Substitutions in a minibinder against ATP synthase subunit delta

The starting design is a 75-residue minibinder that rests three helices against ATP synthase subunit delta from Actinomycetota. Its structures, and every verdict on whether a change helps, hurts or maintains binding, are computed rather than measured.

Target sequence: MSVDSFSKGIVEIISSSKDAERVENEILQVFNALSKSSEALDVFRNFGIPVEKKIEAVNSLLDKRVLPLTLDLITLTISQGFGDNLSDIESSVANYIAEKRGASVAKVVSAVELDAKTEKSLISALKKKLGTDVEIKVEVDPNVLGGLSVSVGERTFDGLISSKISEIKTVLESR

Starting binder: SKLRAAMRVLYRSAFQNMIGEAARAGKLDEFVRAQRRYLASRRASLEPDDDDGLLHADVAIEVFDEALAEFRRAQ

The two are predicted to dock like this:
């Protein structure tokens, strides 16, 4: 089963829950935390550790700290063998959650931190171009080419929002 | 429903993977006992009015038994 097919199924289960918003927040936080933990990755990448032992470790860590549905879905992810793909699962689940809201997720890489006014202006320009609500995920990378990079999925934006990007780059460069 | 069907697809795939791994390791009986205890414990821990959790737990138990029976028939 592919990462995307699995993630779509996960989101279908979450969206049917009365606690959907809380489960969404919890599962993404857990995937993010586990994917960044060298100790967790060492466990998941160790093929000598049985899957049931990996599940036991995660349950011990998370029991009573997340909703039971959240714990069950994380357990299902590990049971499928995706414990080594948690970063990919996180991204795919986040995209399907946004899609269910009628929103798009834009990846923004900026050489400097964006202030709230600039973020709102960028979101507004992207919303006009895309015709959907837009959520941005901002990363700061001083080495980013041109000082600002904006993409949604595999699509890079340099068309009708190009003037807005140029304005933002000018502001960032004059600081 | 689409929800129940989605749960069954995901659980079937996951349990087939786990059963296959345990069998290749020569630990199928140990795994089956541990997995049944885990699923039963999760089911028992749910509040009676947690309809979503109960559906999820019941589907998991049902699909595990189906996947295990299917694996054993193929031996």
């Amino acid at each position: 089963m592919s990462v995307d097919s699995f993630s779509k199924g996960i989101v279908e289960i979450i969206s049917s829950s009365k606690d959907a918003e809380r489960v969404e927040n919890e599962i993404l936080q857990v995937f993010n935390a586990l994917s960044k933990s060298s100790e967790a990755l060492d466990v998941f990448r160790n093929f000598g550790i049985p899957v049931e032992k990996k599940i036991e470790a995660v349950n011990s860590l998370l029991d009573k700290r997340v909703l039971p549905l959240t714990l069950d879905l994380i357990t299902l992810t590990i049971s499928q063998g995706f414990g080594d793909n948690l970063s990919d699962i996180e991204s795919s689940v986040a995209n399907y959650i946004a899609e269910k809201r009628g929103a798009s997720v834009a990846k923004v890489v900026s050489a400097v931190e964006l202030d709230a006014k600039t973020e709102k202006s960028l979101i507004s320009a992207l919303k006009k171009k895309l015709g959907t609500d837009v959520e941005i995920k901002v990363e700061v990378d001083p080495n980013v080419l041109g000082g600002l990079s904006v993409s949604v999925g595999e699509r890079t934006f340099d068309g009708l929002i190009s003037s807005k990007i140029s304005e933002i780059k000018t502001v960032l460069e004059s600081r | 429903s689409k929800l129940r069907a989605a749960m069954r697809v995901l659980y079937r795939s996951a349990f087939q993977n786990m059963i296959g791994e345990a069998a290749r390791a020569g630990k199928l009986d140990e795994f089956v006992r541990a997995q049944r205890r885990y699923l039963a414990s999760r089911r028992a821990s749910l509040e009676p009015d947690d309809d979503d959790g109960l559906l999820h737990a019941d589907v998991a138990i049902e699909v595990f038994d189906e996947a295990l029976a299917e694996f054993r028939r193929a031996q």

The binder's first helix lays L3, M7, L10 and Y11 on a largely nonpolar target surface that includes F6, I10, I13 and L76. From the second helix, Y38 hydrogen bonds to target N59 and R42 pairs with target D72, while the third helix reaches target S17, K18 and L69. Each variant is built on the best binder so far, which I call the working design.

We begin with A to T at position 14, where the first-helix alanine sits against target S79 and makes a backbone hydrogen bond to target Q80. The prediction is a regression from the working design. No reliable pose emerges, but threonine's branched side chain may need more room than there is.

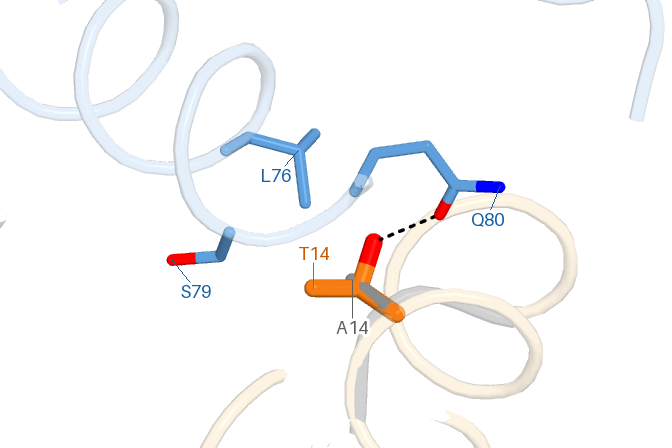
A to T at position 14 near target L76, S79 and Q80, with the old side chain gray, the new one orange and target residues blue. Dashes in these pictures mark polar contacts in a single prediction; the discussion ignores those that don't recur across predictions.

The same alanine, beside target S79 and Q80, is next changed to leucine. With A to L at position 14, predicted binding comes out far weaker than for the working design. The binder cannot be placed with confidence. Since leucine is nonpolar, size looks a likelier problem than polarity.

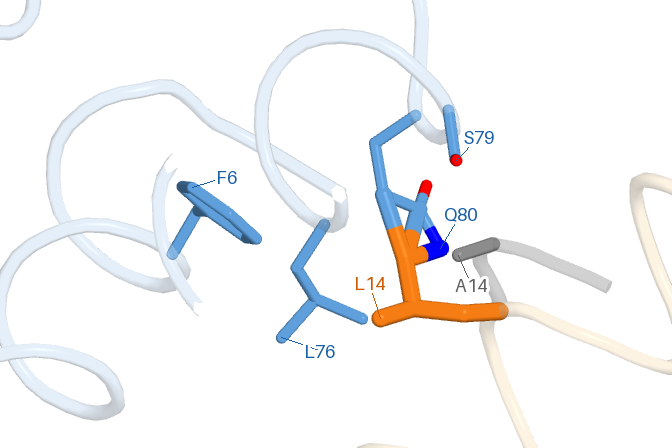
A to L at position 14, with target F6, L76, S79 and Q80.

D to W at position 50 replaces a loop aspartate that forms a salt bridge with target K18. Here, predicted binding suffers badly. The new contacts are uncertain, though losing a charge pair and adding a bulky ring to the loop could both contribute.

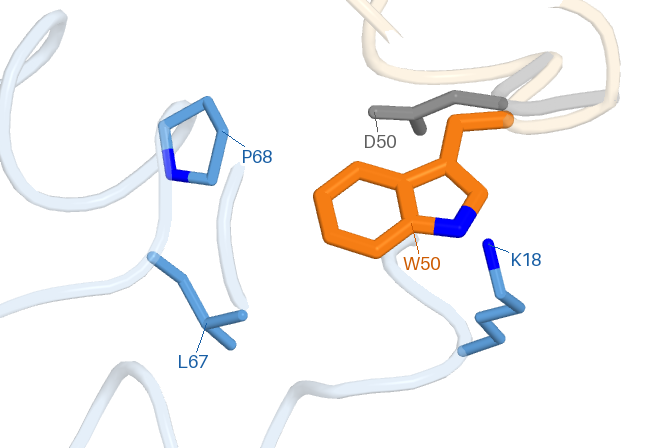
D to W at position 50, overlaid on the earlier pose near target K18, L67 and P68.

A to S at position 34 alters a second-helix residue with no steady target contact. With serine introduced, the predicted affinity rises, and this becomes the working design. The new hydroxyl hydrogen bonds to target E52, which probably explains the gain, since it offers a carboxylate a donor with little added bulk. Elsewhere, binder H56 gains contact with target I13 and loses it with target D72.

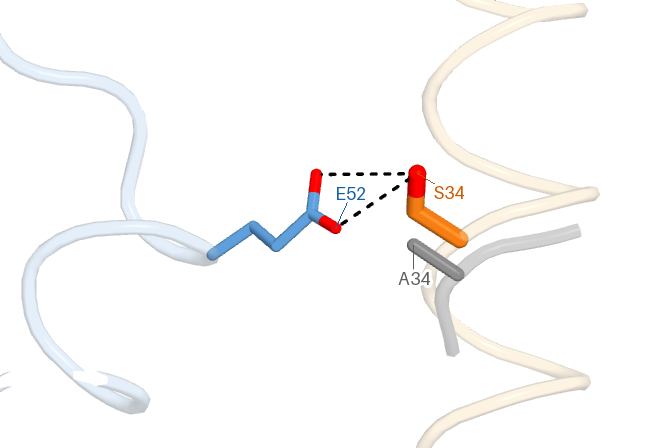
A to S at position 34, with target E52.

A to V at position 14 returns to the alanine nestled against target S79 and Q80. The computed result is a large step back from the working design. There is no dependable pose, but valine branches close to the backbone, as threonine does, and may crowd the same spot.

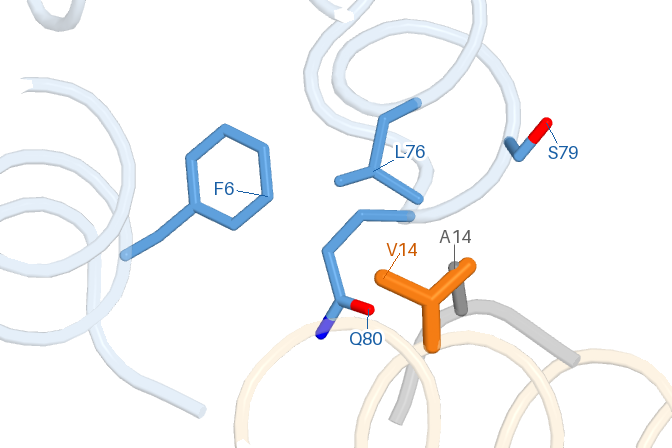
A to V at position 14, beside target F6, L76, S79 and Q80.

Binder E21, in the first helix, only grazes target V51 in the working design. With E to Y at position 21, modelled binding comes out much weaker. The binder's placement is unresolved, and so light an original contact does not explain so large a loss.

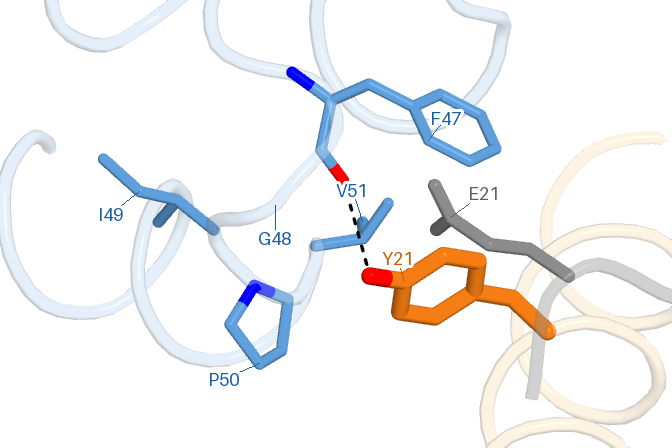
E to Y at position 21, with the target stretch from F47 to V51.

E to D at position 21 keeps the charge but shortens the side chain that brushes target V51. On this substitution, predicted binding suffers heavily, and no trustworthy pose results. Negative charge alone is apparently not enough; glutamate's reach or its greater preference for helices might matter.

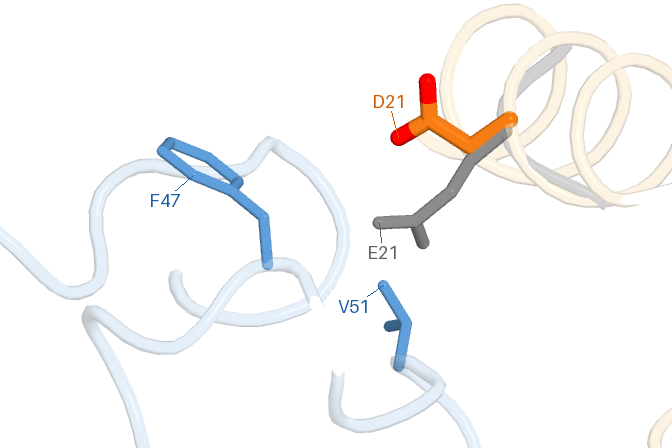
E to D at position 21, laid onto the earlier pose beside target F47 and V51.

A to D at position 14 puts a charge where alanine meets target S79 and Q80. With aspartate introduced, the expected affinity falls sharply. Its contacts cannot be assigned, but crowding again fits, perhaps compounded by the cost of burying a carboxylate.

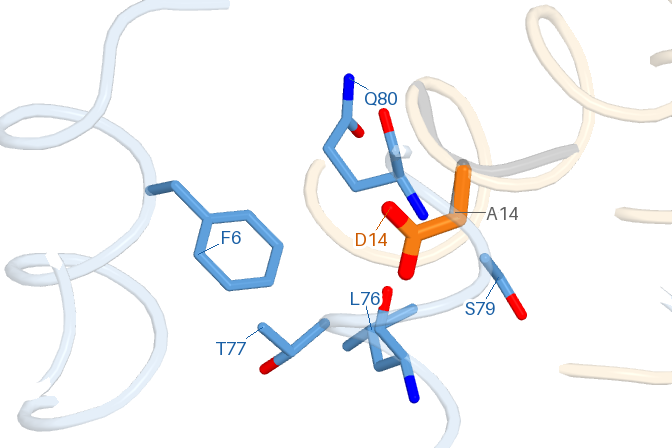
A to D at position 14, overlaid on the earlier pose near target F6, L76, S79 and Q80.

Y to K at position 11 removes a first-helix ring that lies against target L76. This is predicted to be a major regression from the working design. The model settles on no clear arrangement; a flexible, charged lysine is presumably a poor cover for a leucine.

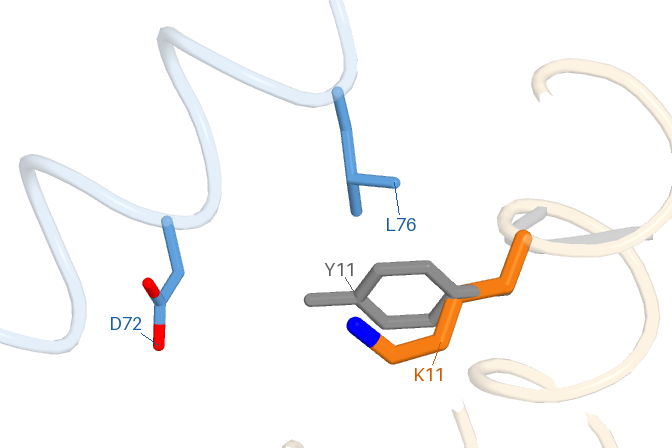
Y to K at position 11, with target D72 and L76.

Binder L10 sits among target M1, F6, G9, I10 and L76. With L to F at position 10, computed binding comes out far weaker than for the working design. The pose is in doubt, but phenylalanine is also hydrophobic, which suggests that this pocket is selective about size and shape.

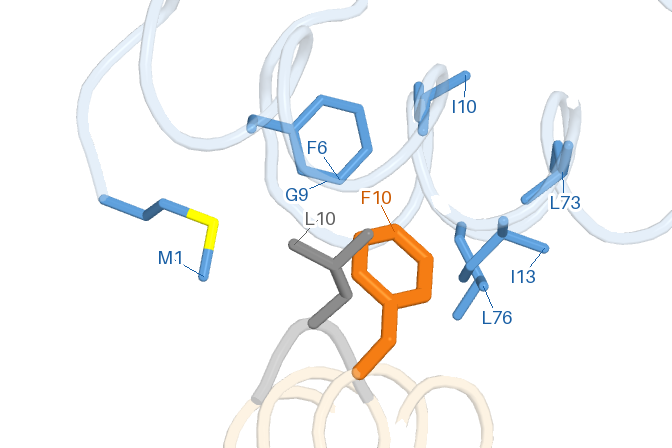
L to F at position 10, among target M1, F6, G9, I10 and L76.

R to E at position 42 reverses the charge of a second-helix residue that forms a salt bridge with target D72 and hydrogen bonds to the backbone of target P68. As for predicted binding, it suffers greatly. No firm pose is available, although glutamate would be expected to lose both interactions and repel that aspartate.

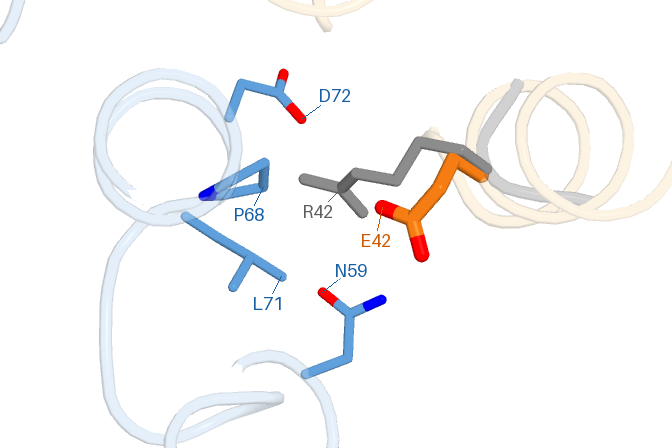
R to E at position 42, laid onto the earlier pose with target N59, P68, L71 and D72.

Y to R at position 11 again replaces the tyrosine resting on target L76. With arginine introduced, the modelled affinity drops steeply, leaving the binder's position uncertain. As with lysine, having acidic target D72 nearby does not seem to repay the loss of the ring.

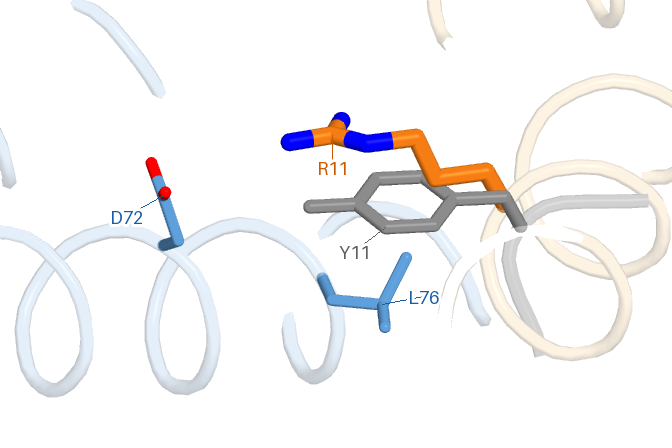
Y to R at position 11, beside target D72 and L76.

L to N at position 10 puts an amide where leucine touches target F6, I10, L76 and their neighbors. The prediction is a severe setback relative to the working design, without a convincing pose. Asparagine would probably shed water on entering this pocket and find few hydrogen-bond partners in return.

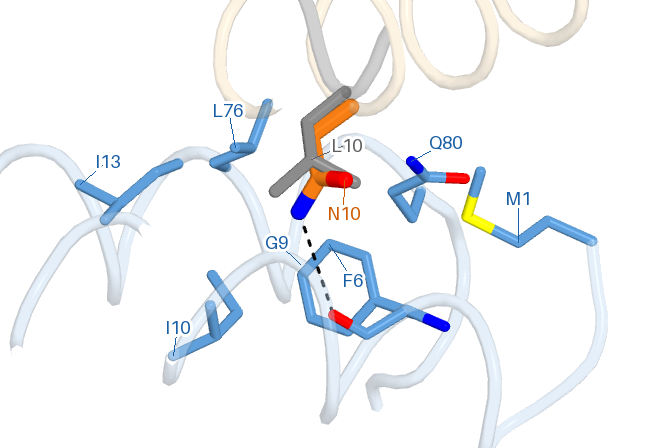
L to N at position 10, among target M1, F6, I10, I13 and L76.

Binder Q35, next to the retained S34, has no consistent contact with the target. With Q to H at position 35, predicted binding comes out far stronger, and the substitution joins the working design. The histidine only skims target E52 and I55. Meanwhile, binder D52 comes near the like-charged target D19, and binder H56 leaves target I13. These contacts do not account for the size of the gain.

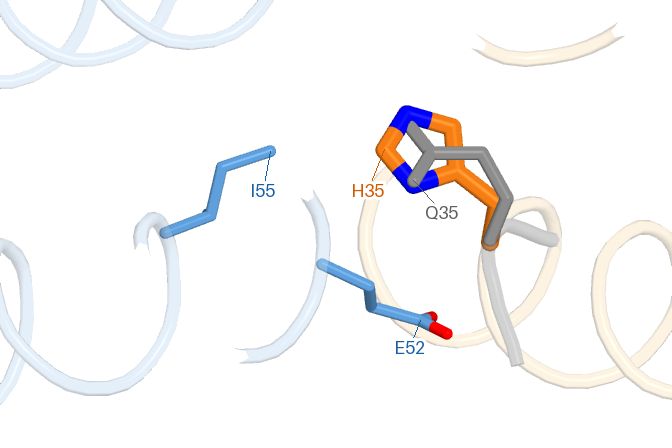
Q to H at position 35, with target E52 and I55.

H to S at position 56 shrinks a third-helix residue that now lies against target L69, D72 and L73. On this change, predicted binding improves, and the serine is kept. It hydrogen bonds to target D72, which may suit that carboxylate better than contact with the ring did. Binder D52 also loses a hydrogen bond to target S17 and moves clear of target D19, so reduced repulsion could play a part.

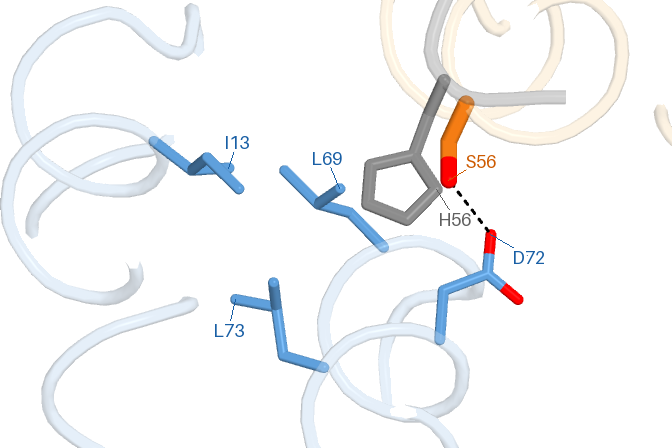
H to S at position 56, with target I13, L69, D72 and L73.

The best design overall carries S34, H35 and S56. It has a confidently modelled interface and is predicted to bind far better than the start.

Final binder: SKLRAAMRVLYRSAFQNMIGEAARAGKLDEFVRSHRRYLASRRASLEPDDDDGLLSADVAIEVFDEALAEFRRAQ

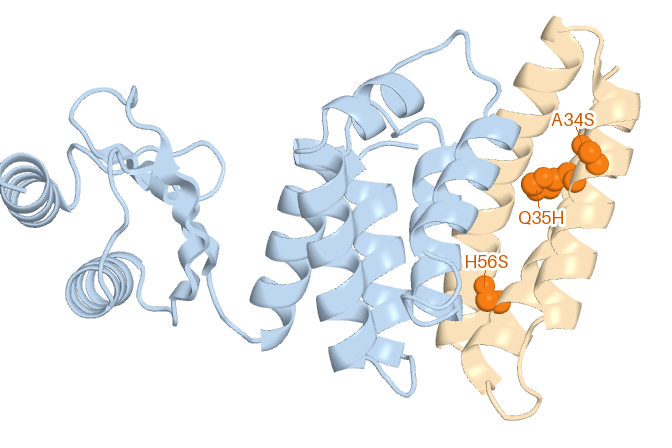
The whole final complex, with the target pale blue, the binder pale orange and the side chains that differ from the start as orange spheres.

Against this target, the predictions favor a closely fitted first helix, with leucine at binder position 10 in the nonpolar pocket, tyrosine at 11 over target L76, and a small alanine at 14 against target S79 and Q80. They also favor partners for the target's acidic residues: arginine at 42 and serine at 56 for target D72, and serine at 34 for target E52. Histidine at 35 and glutamate at 21 are strongly preferred to the alternatives tried, though their modest contacts leave the reasons open.

What the predictions advise against is a larger residue at binder position 14, an aromatic ring or a polar amide at 10, a positive charge at 11, a negative charge at 42, and tryptophan in place of the loop aspartate at 50.